# Substitutions in a nanobody against poly(A) polymerase

A phenylalanine stands on a helix of the target, with a leucine, a valine and an isoleucine close by, forming a greasy patch. The target is poly(A) polymerase from Bacillota, possibly just one domain of it, and the binder is a 113-residue nanobody. Every structure and outcome here is a prediction, with no measured affinity behind it.

Target sequence: MIKLNIFNMDEFLKVVNECIGPVNMLSANGKKININKNETAKLDLERKHAVNGNSLLLCLDIPEAKDYLNIVFFSIGDC

Starting nanobody: QVQLVESGGGLVQPGRSLRLSCAASGYEGPLLLVAWYRQAPGKQRELVASIAINLIIPYADSVKGRFTISRDNGKNTVYLQMNSLKPEDTAVYYCNVYRNNYWGQGTQVTVSS

In silico complex, binder last:
């Protein structure tokens, strides 16, 4: 479980697209939604990000270690 | 290419603690993302914990609440404090920098009931 405040949604979704496993987003009710290869979820994130002033806090569960570290590394840079 | 050296492993009884160290050798810059991994015999290497230079990174579910990753003020050494050790934690433990291709010898942790 990792909490990230996403400022660059386009780059975040690009990193998500390169993940080999699921990238699960947790909603406020605890439901998990895999956003990898899920175009509807990505469009909803882009909308919520824009409405929220170009920032969006996400809680992510990323089972694949390689994907996990790639997303953490994104968060060090222009997240 | 940075080289990290692991130390602090040993043989301990279940419920005991160990502290592993991960020291950079010959490295001149800050370590941006360091991860601890473990590999039991016949198993694939698995991620245990990671620490980013500006973030504290969550742990694998199997070790959450028992293990703590930290780094020193100089940013040259990363630690893994392992509490409440279980036989399932028996493995060779490695540390590495994100996308580094060189792996050290690791440090053996054995938890014997």
């Amino acid at each position: 479980m990792i909490k990230l405040n996403i400022f660059n949604m386009d780059e975040f979704l690009k990193v998500v697209n390169e993940c080999i496993g699921p990238v699960n987003m947790l909603s406020a009710n605890g439901k998990k939604i895999n956003i990898n290869k899920n175009e509807t979820a990505k469009l909803d994130l882009e909308r919520k990000h824009a409405v929220n002033g170009n920032s969006l806090l996400l809680c992510l569960d990323i089972p694949e270690a390689k994907d996990y570290l790639n997303i953490v590394f994104f968060s060090i840079g222009d997240c | 290419q940075v080289q990290l050296v692991e130390s602090g492993g040993g043989l301990v009884q279940p419920g005991r603690s160990l502290r592993l160290s991960c020291a950079a050798s010959g490295y001149e810059g800050p370590l941006l993302l360091v991860a601890w991994y473990r590999q039991a015999p016949g198993k694939q290497r698995e991620l245990v914990a990671s620490i980013a230079i500006n973030l504290i990174i969550p742990y694998a579910d199997s070790v959450k609440g028992r293990f703590t990753i930290s780094r020193d003020n100089g940013k040259n050494t990363v630690y893994l404090q392992m509490n409440s050790l279980k036989p399932e934690d028996t493995a060779v433990y490695y540390c590495n920098v994100y996308r580094n291709n060189y792996w050290g010898q690791g440090t053996q942790v054995t938890v014997s009931s």

Numbering runs sequentially along each chain, without an antibody scheme. Every substitution is in the binder, and each mutant is compared with the parent sequence, the best design so far.

1. What does changing alanine 52 to isoleucine do in CDR2? Computed binding goes down. Ala52 rests against the target's Ile76, whereas the mutant cannot be placed with confidence. There may be room here for little more than a methyl group.

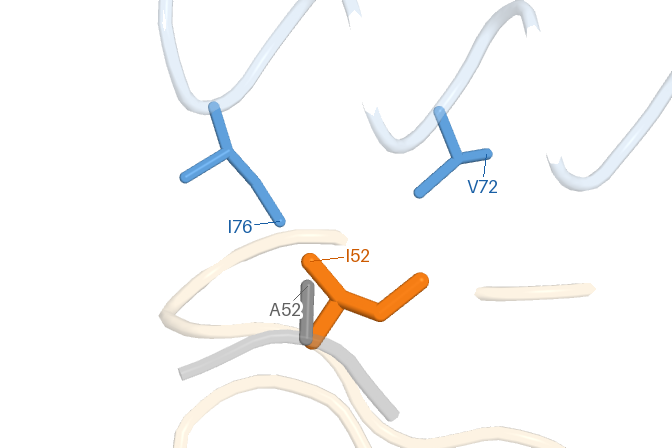
Alanine 52 to isoleucine near target Val72 and Ile76, with the old side chain gray, the new one orange and target residues blue. Here and below, any dashes link polar atoms that lie close in one sampled model; the text goes by what most predictions agree on, which may be fewer bonds.

2. What about leucine 33 to valine in CDR1, with isoleucine 53 to asparagine in CDR2? The pair is expected to hurt. Leu33 lies across the target's Leu69, Val72 and Phe73, and Ile53 grazes its Ile76. No reliable complex emerges, perhaps because both substitutions remove nonpolar surface.

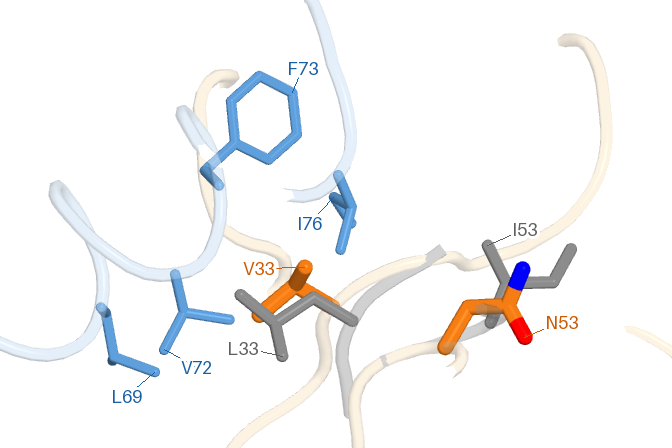
Leucine 33 to valine and isoleucine 53 to asparagine, with target Leu69, Val72, Phe73 and Ile76.

3. How do leucine 32 to phenylalanine and leucine 33 to phenylalanine fare? Computed binding drops. Leu32 only brushes the target's Phe73 and Ile76, while Leu33 is well seated. The mutant's placement is uncertain; two rigid rings may crowd the helix.

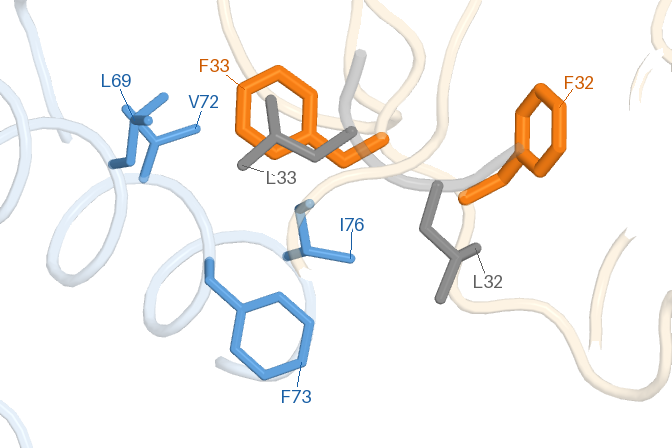
Leucines 32 and 33 to phenylalanine, with target Leu69, Val72, Phe73 and Ile76.

4. What follows from alanine 52 to arginine and proline 58 to glycine in CDR2? Computed binding falls. Pro58 touches the target's Met1, Ile2 and Tyr68, and its backbone hydrogen-bonds to Tyr68. The mutant has no dependable arrangement, which could reflect a bulky charge beside target Ile76, a looser backbone, or both.

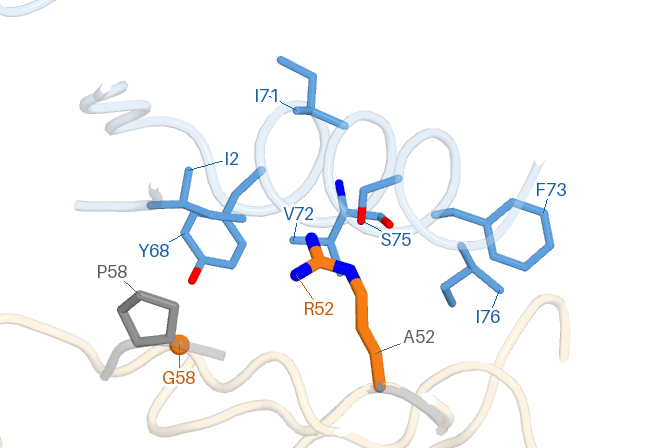
Alanine 52 to arginine and proline 58 to glycine, overlaid on the parent's pose near target Ile2, Tyr68, Val72 and Ile76.

5. What happens with leucine 32 to threonine and, in CDR3, tyrosine 98 to leucine? They are expected to hurt. Tyr98 covers the target's Leu69, Asn70 and Phe73 and hydrogen-bonds to Asn70. The mutant docks unconvincingly, possibly for lack of that broad ring, though the shorter, polar Thr32 may contribute.

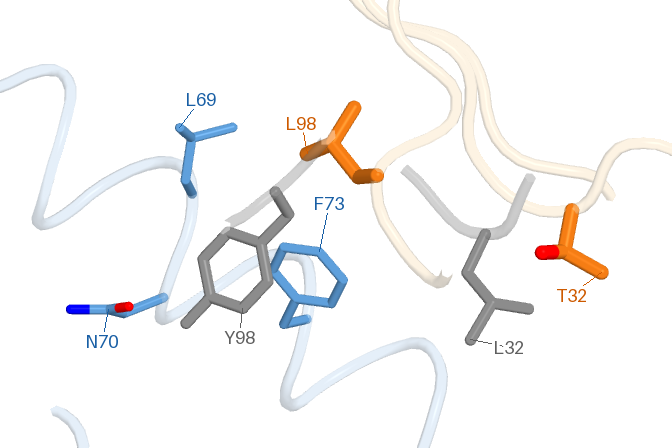
Leucine 32 to threonine and tyrosine 98 to leucine, with target Leu69, Asn70 and Phe73.

6. Do leucine 33 to isoleucine and serine 50 to phenylalanine help or hurt? The prediction is that they hurt, leaving the complex ill-defined. Ser50 in CDR2 just reaches the target's Tyr68 and Leu69, and a ring may overfill that gap. Isoleucine also branches closer to the backbone than leucine, which could spoil the fit at 33.

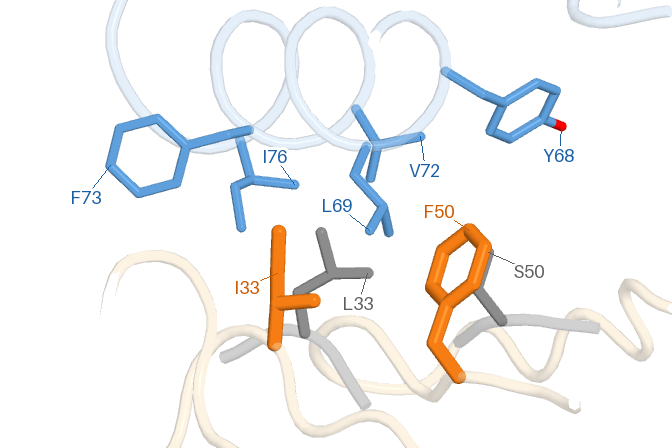
Leucine 33 to isoleucine and serine 50 to phenylalanine, with target Tyr68, Leu69, Val72 and Phe73.

7. Where do alanine 35 to leucine and tyrosine 98 to methionine lead? Computed binding declines, and no trustworthy structure results. Ala35 in CDR1 skims the target's Leu69. A leucine might be too large there, and flexible methionine lacks the flat face of Tyr98.

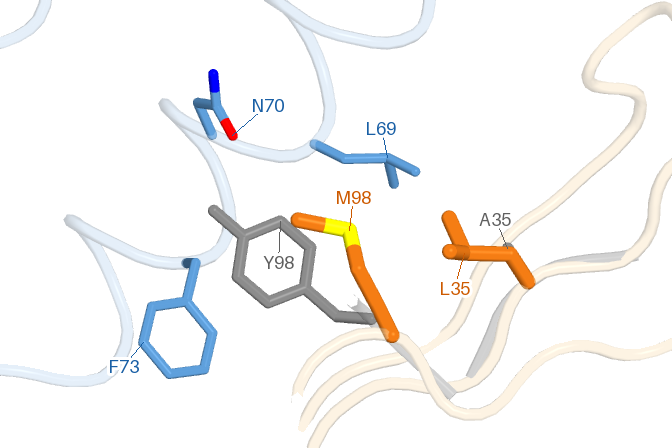
Alanine 35 to leucine and tyrosine 98 to methionine, overlaid on the parent's pose near target Leu69, Asn70 and Phe73.

8. Suppose leucine 33 goes to serine and isoleucine 57 to alanine? Computed binding goes down. Ile57 in CDR2 leans on the target's Tyr68 and Val72, so both substitutions trim side chains that cover the helix. That plausibly explains why the mutant finds no clear position.

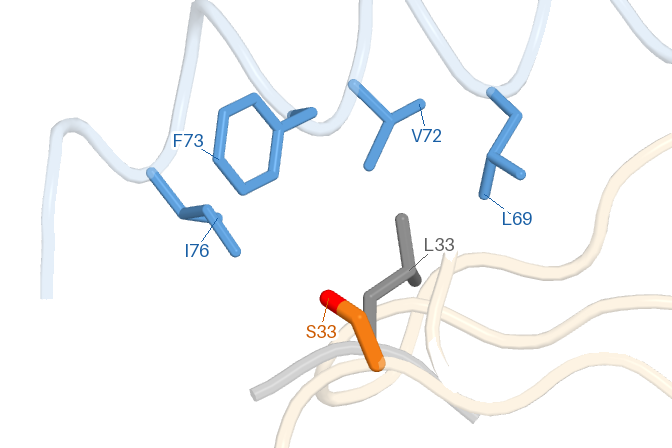
Leucine 33 to serine, with target Leu69, Val72, Phe73 and Ile76.

9. What does proline 58 to tyrosine do? Computed binding goes up, and this becomes the parent sequence. Tyr58 keeps the contact with target Tyr68 but gives up Met1, Ile2 and the hydrogen bond. Meanwhile the binder's Arg99 in CDR3 comes against target Phe73, so the gain may come from the nanobody settling differently.

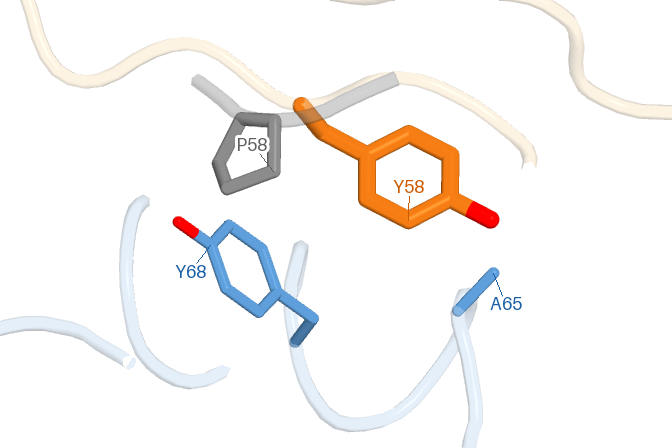
Proline 58 to tyrosine near target Ala65 and Tyr68, with the old binder overlaid on the new pose.

10. How about alanine 52 to leucine with isoleucine 53 to arginine? Computed binding falls sharply. Both parent residues now press on the target's Ile76, and the mutant cannot be reliably placed. Crowding at 52 would match the earlier results, and a charge at 53 seems ill-suited to this nonpolar partner.

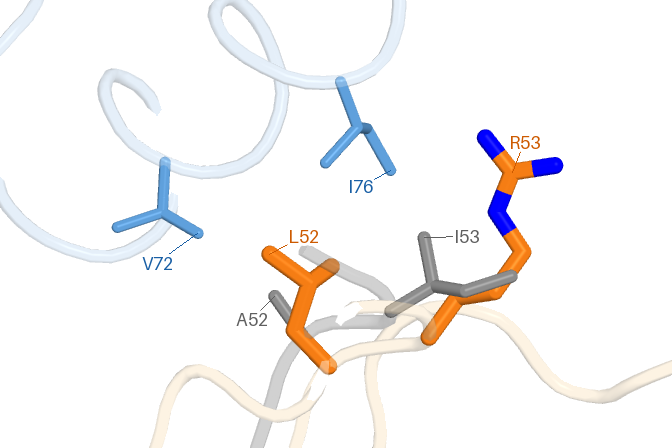
Alanine 52 to leucine and isoleucine 53 to arginine, with target Val72 and Ile76.

11. What comes of leucine 55 to glycine and arginine 99 to lysine? The pair is expected to help, and both are carried forward. Position 55 in CDR2 has no lasting target contact either way. Lys99 stays against target Phe73 but lacks the arginine's hydrogen bond to Asn70. These contacts do not explain the gain.

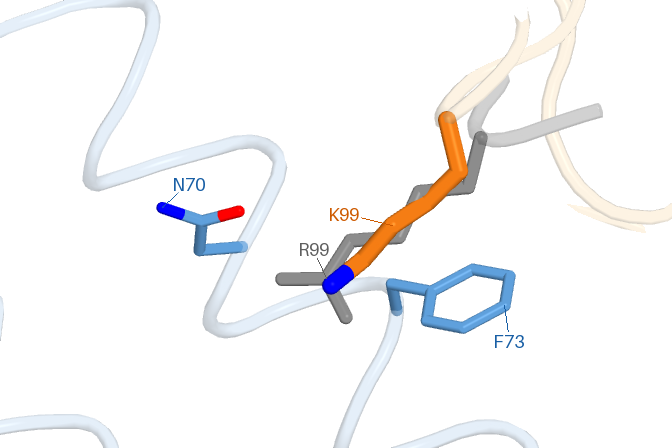
Arginine 99 to lysine, with target Asn70 and Phe73.

12. And leucine 32 to methionine with tyrosine 58 to valine? Computed binding decreases. In the parent, Leu32 now bridges the target's Phe73 and Ile76; Met32 reaches only Ile76. Val58 still meets target Tyr68, though with a smaller side chain. Either loss of coverage could be responsible.

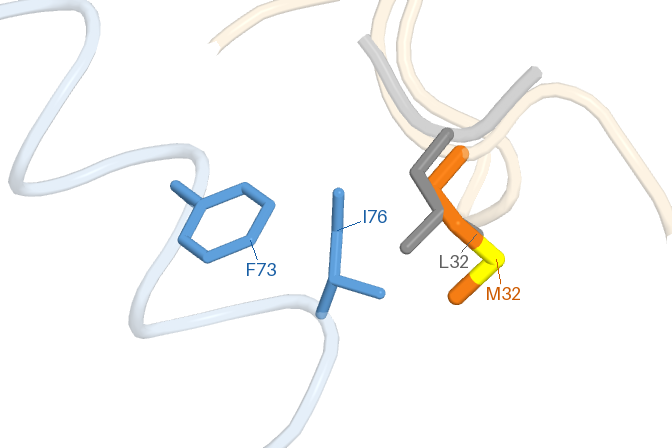
Leucine 32 to methionine, with target Phe73 and Ile76.

13. What is the effect of isoleucine 53 to methionine and isoleucine 56 to glutamate in CDR2? They are expected to hurt. Glu56 keeps the contact with target Val72, adds Ile2 and hydrogen-bonds to Tyr68, but Met53 nearly loses hold of Ile76. Looser packing, or a charge among nonpolar residues, may outweigh the new contacts.

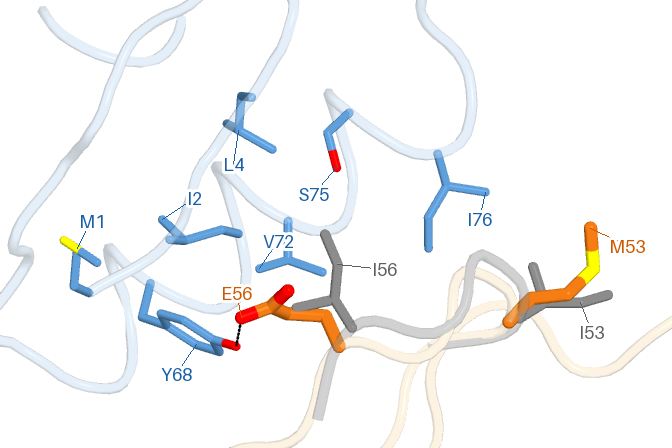
Isoleucine 53 to methionine and isoleucine 56 to glutamate, with target Ile2, Tyr68, Val72 and Ile76.

14. What happens with tyrosine 58 to lysine and tyrosine 98 to phenylalanine? Computed binding rises, giving a new parent sequence. Lys58 still lies against target Tyr68. Phe98 covers target Leu69, Asn70 and Phe73 without the hydrogen bond, which therefore seems dispensable. The binder's framework Leu47 also loses target Leu69, so the contacts leave the gain unexplained.

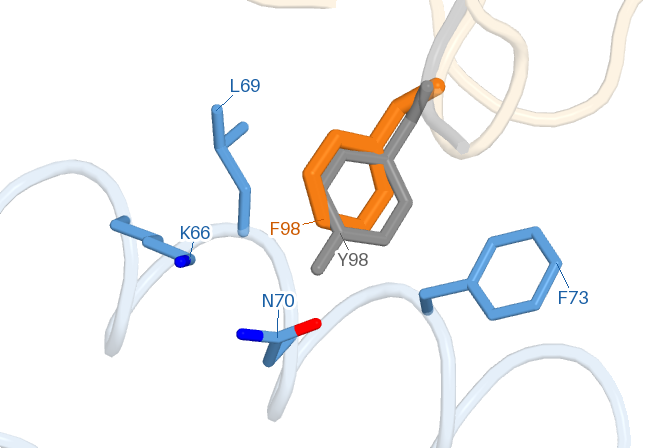
Tyrosine 98 to phenylalanine, with target Lys66, Leu69, Asn70 and Phe73.

15. How does the parent respond to leucine 33 to valine and isoleucine 56 to alanine? Computed binding drops steeply. Val33 retains target Phe73 but loses Leu69 and Val72. Ala56 still touches Val72, while the binder's Ala52 parts from target Ile76. Shortening both side chains probably hollows out the interface.

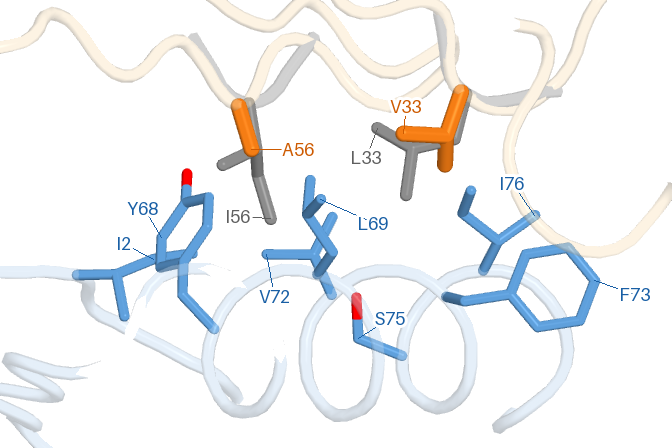
Leucine 33 to valine and isoleucine 56 to alanine, with target Leu69, Val72, Phe73 and Ile76.

16. What does leucine 32 to tryptophan do alone? It is expected to hurt. Trp32 touches the target's Ile76 but no longer Phe73. Despite its size, the ring apparently fits between the two less well than leucine.

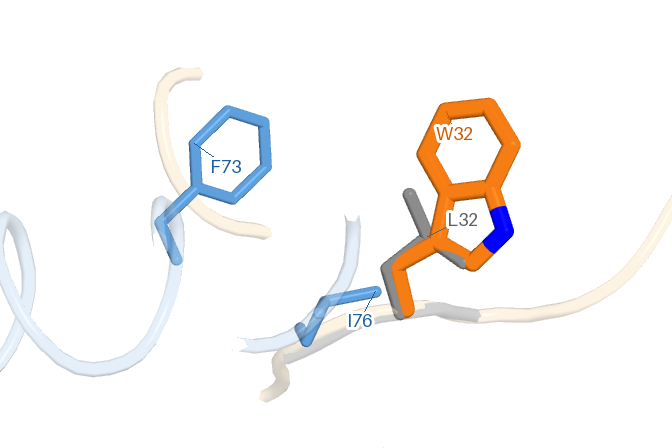
Leucine 32 to tryptophan, with target Phe73 and Ile76.

17. What about leucine 32 to serine with lysine 99 to arginine? Computed binding goes far down, and the complex becomes uncertain. Both parent residues contact target Phe73. Since arginine served at 99 in earlier parents, small, polar Ser32 is the likelier cause, though it is not tested alone.

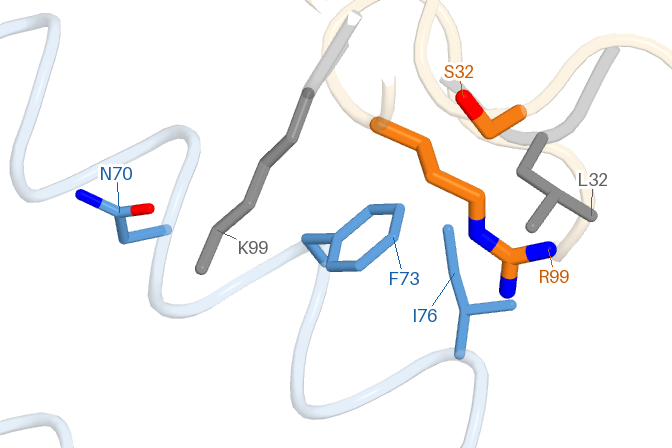
Leucine 32 to serine and lysine 99 to arginine, overlaid on the parent's pose near target Asn70, Phe73 and Ile76.

18. Which way do asparagine 54 to threonine and phenylalanine 98 to tryptophan go? Computed binding goes down. In CDR2, Thr54 trades a hydrogen bond to target Ser75 for contact with Ile76, which the binder's Ala52 loses. Trp98 keeps the old contacts, adds target Lys66 and hydrogen-bonds to Asn70. Those additions may not repay the disturbance in CDR2.

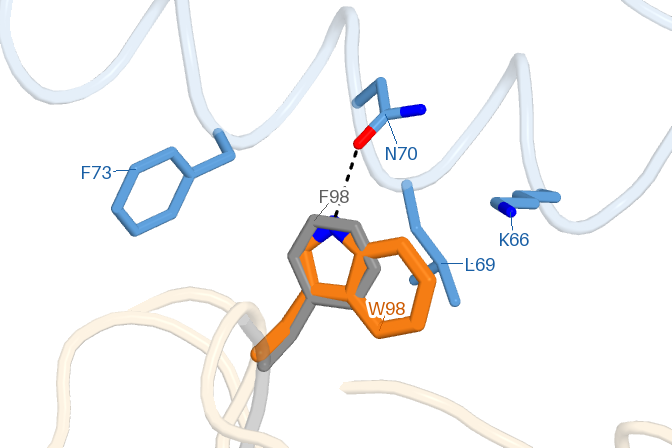
Phenylalanine 98 to tryptophan, with target Lys66, Leu69, Asn70 and Phe73.

19. What results from leucine 32 to arginine and lysine 99 to asparagine? The pair is expected to hurt badly. Arg32 touches target Ile76 and hydrogen-bonds to its backbone but leaves Phe73, which Asn99 still contacts. The binder's Asn54 moves onto Ile76 as Ala52 comes off. Polar contact seems a poor exchange for leucine's packing.

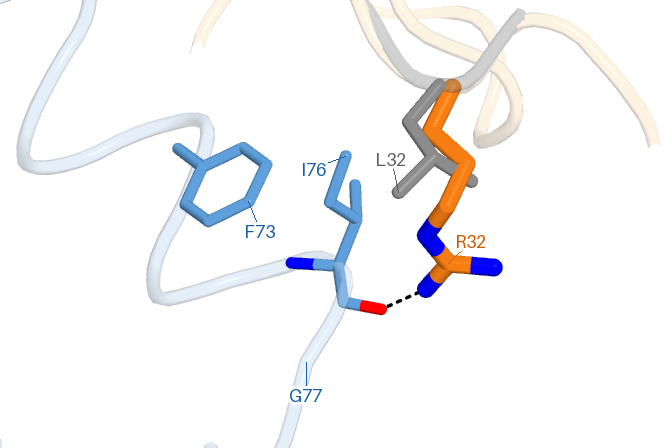
Leucine 32 to arginine, with target Phe73, Ile76 and Gly77.

The best design is mutant 14, which carries Gly55, Lys58, Phe98 and Lys99. Its computed binding is far above the start's, and its interface is predicted with confidence.

Final nanobody: QVQLVESGGGLVQPGRSLRLSCAASGYEGPLLLVAWYRQAPGKQRELVASIAINGIIKYADSVKGRFTISRDNGKNTVYLQMNSLKPEDTAVYYCNVFKNNYWGQGTQVTVSS

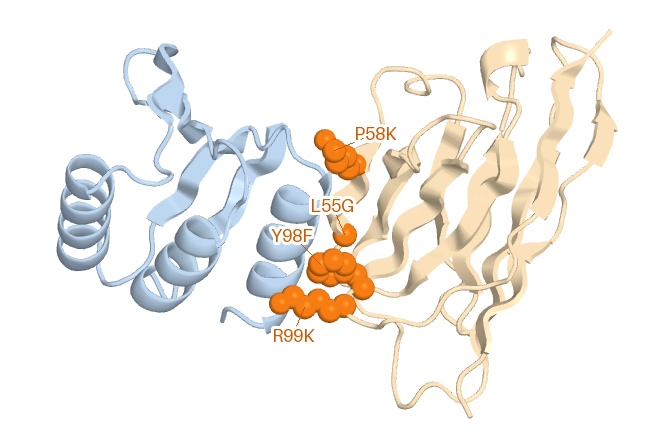
The final complex, with the target pale blue, the binder pale orange and side chains that differ from the start as orange spheres.

The predictions favor close nonpolar packing along the target's helix. On the binder, that means Leu33 over target Leu69, Val72 and Phe73, Leu32 bridging Phe73 and Ile76, and phenylalanine at 98 over Leu69, Asn70 and Phe73. In CDR2 they favor a small Ala52 and a branched Ile53 against target Ile76, Ile56 against Val72, and Asn54 hydrogen-bonding to Ser75. Long side chains appear to suit the edges, with Lys58 on target Tyr68 and Lys99 on Phe73. Many of these preferences rest on paired substitutions and remain tentative. The predictions argue against enlarging position 52, replacing leucine 32 or 33, and giving up nonpolar packing to gain a hydrogen bond.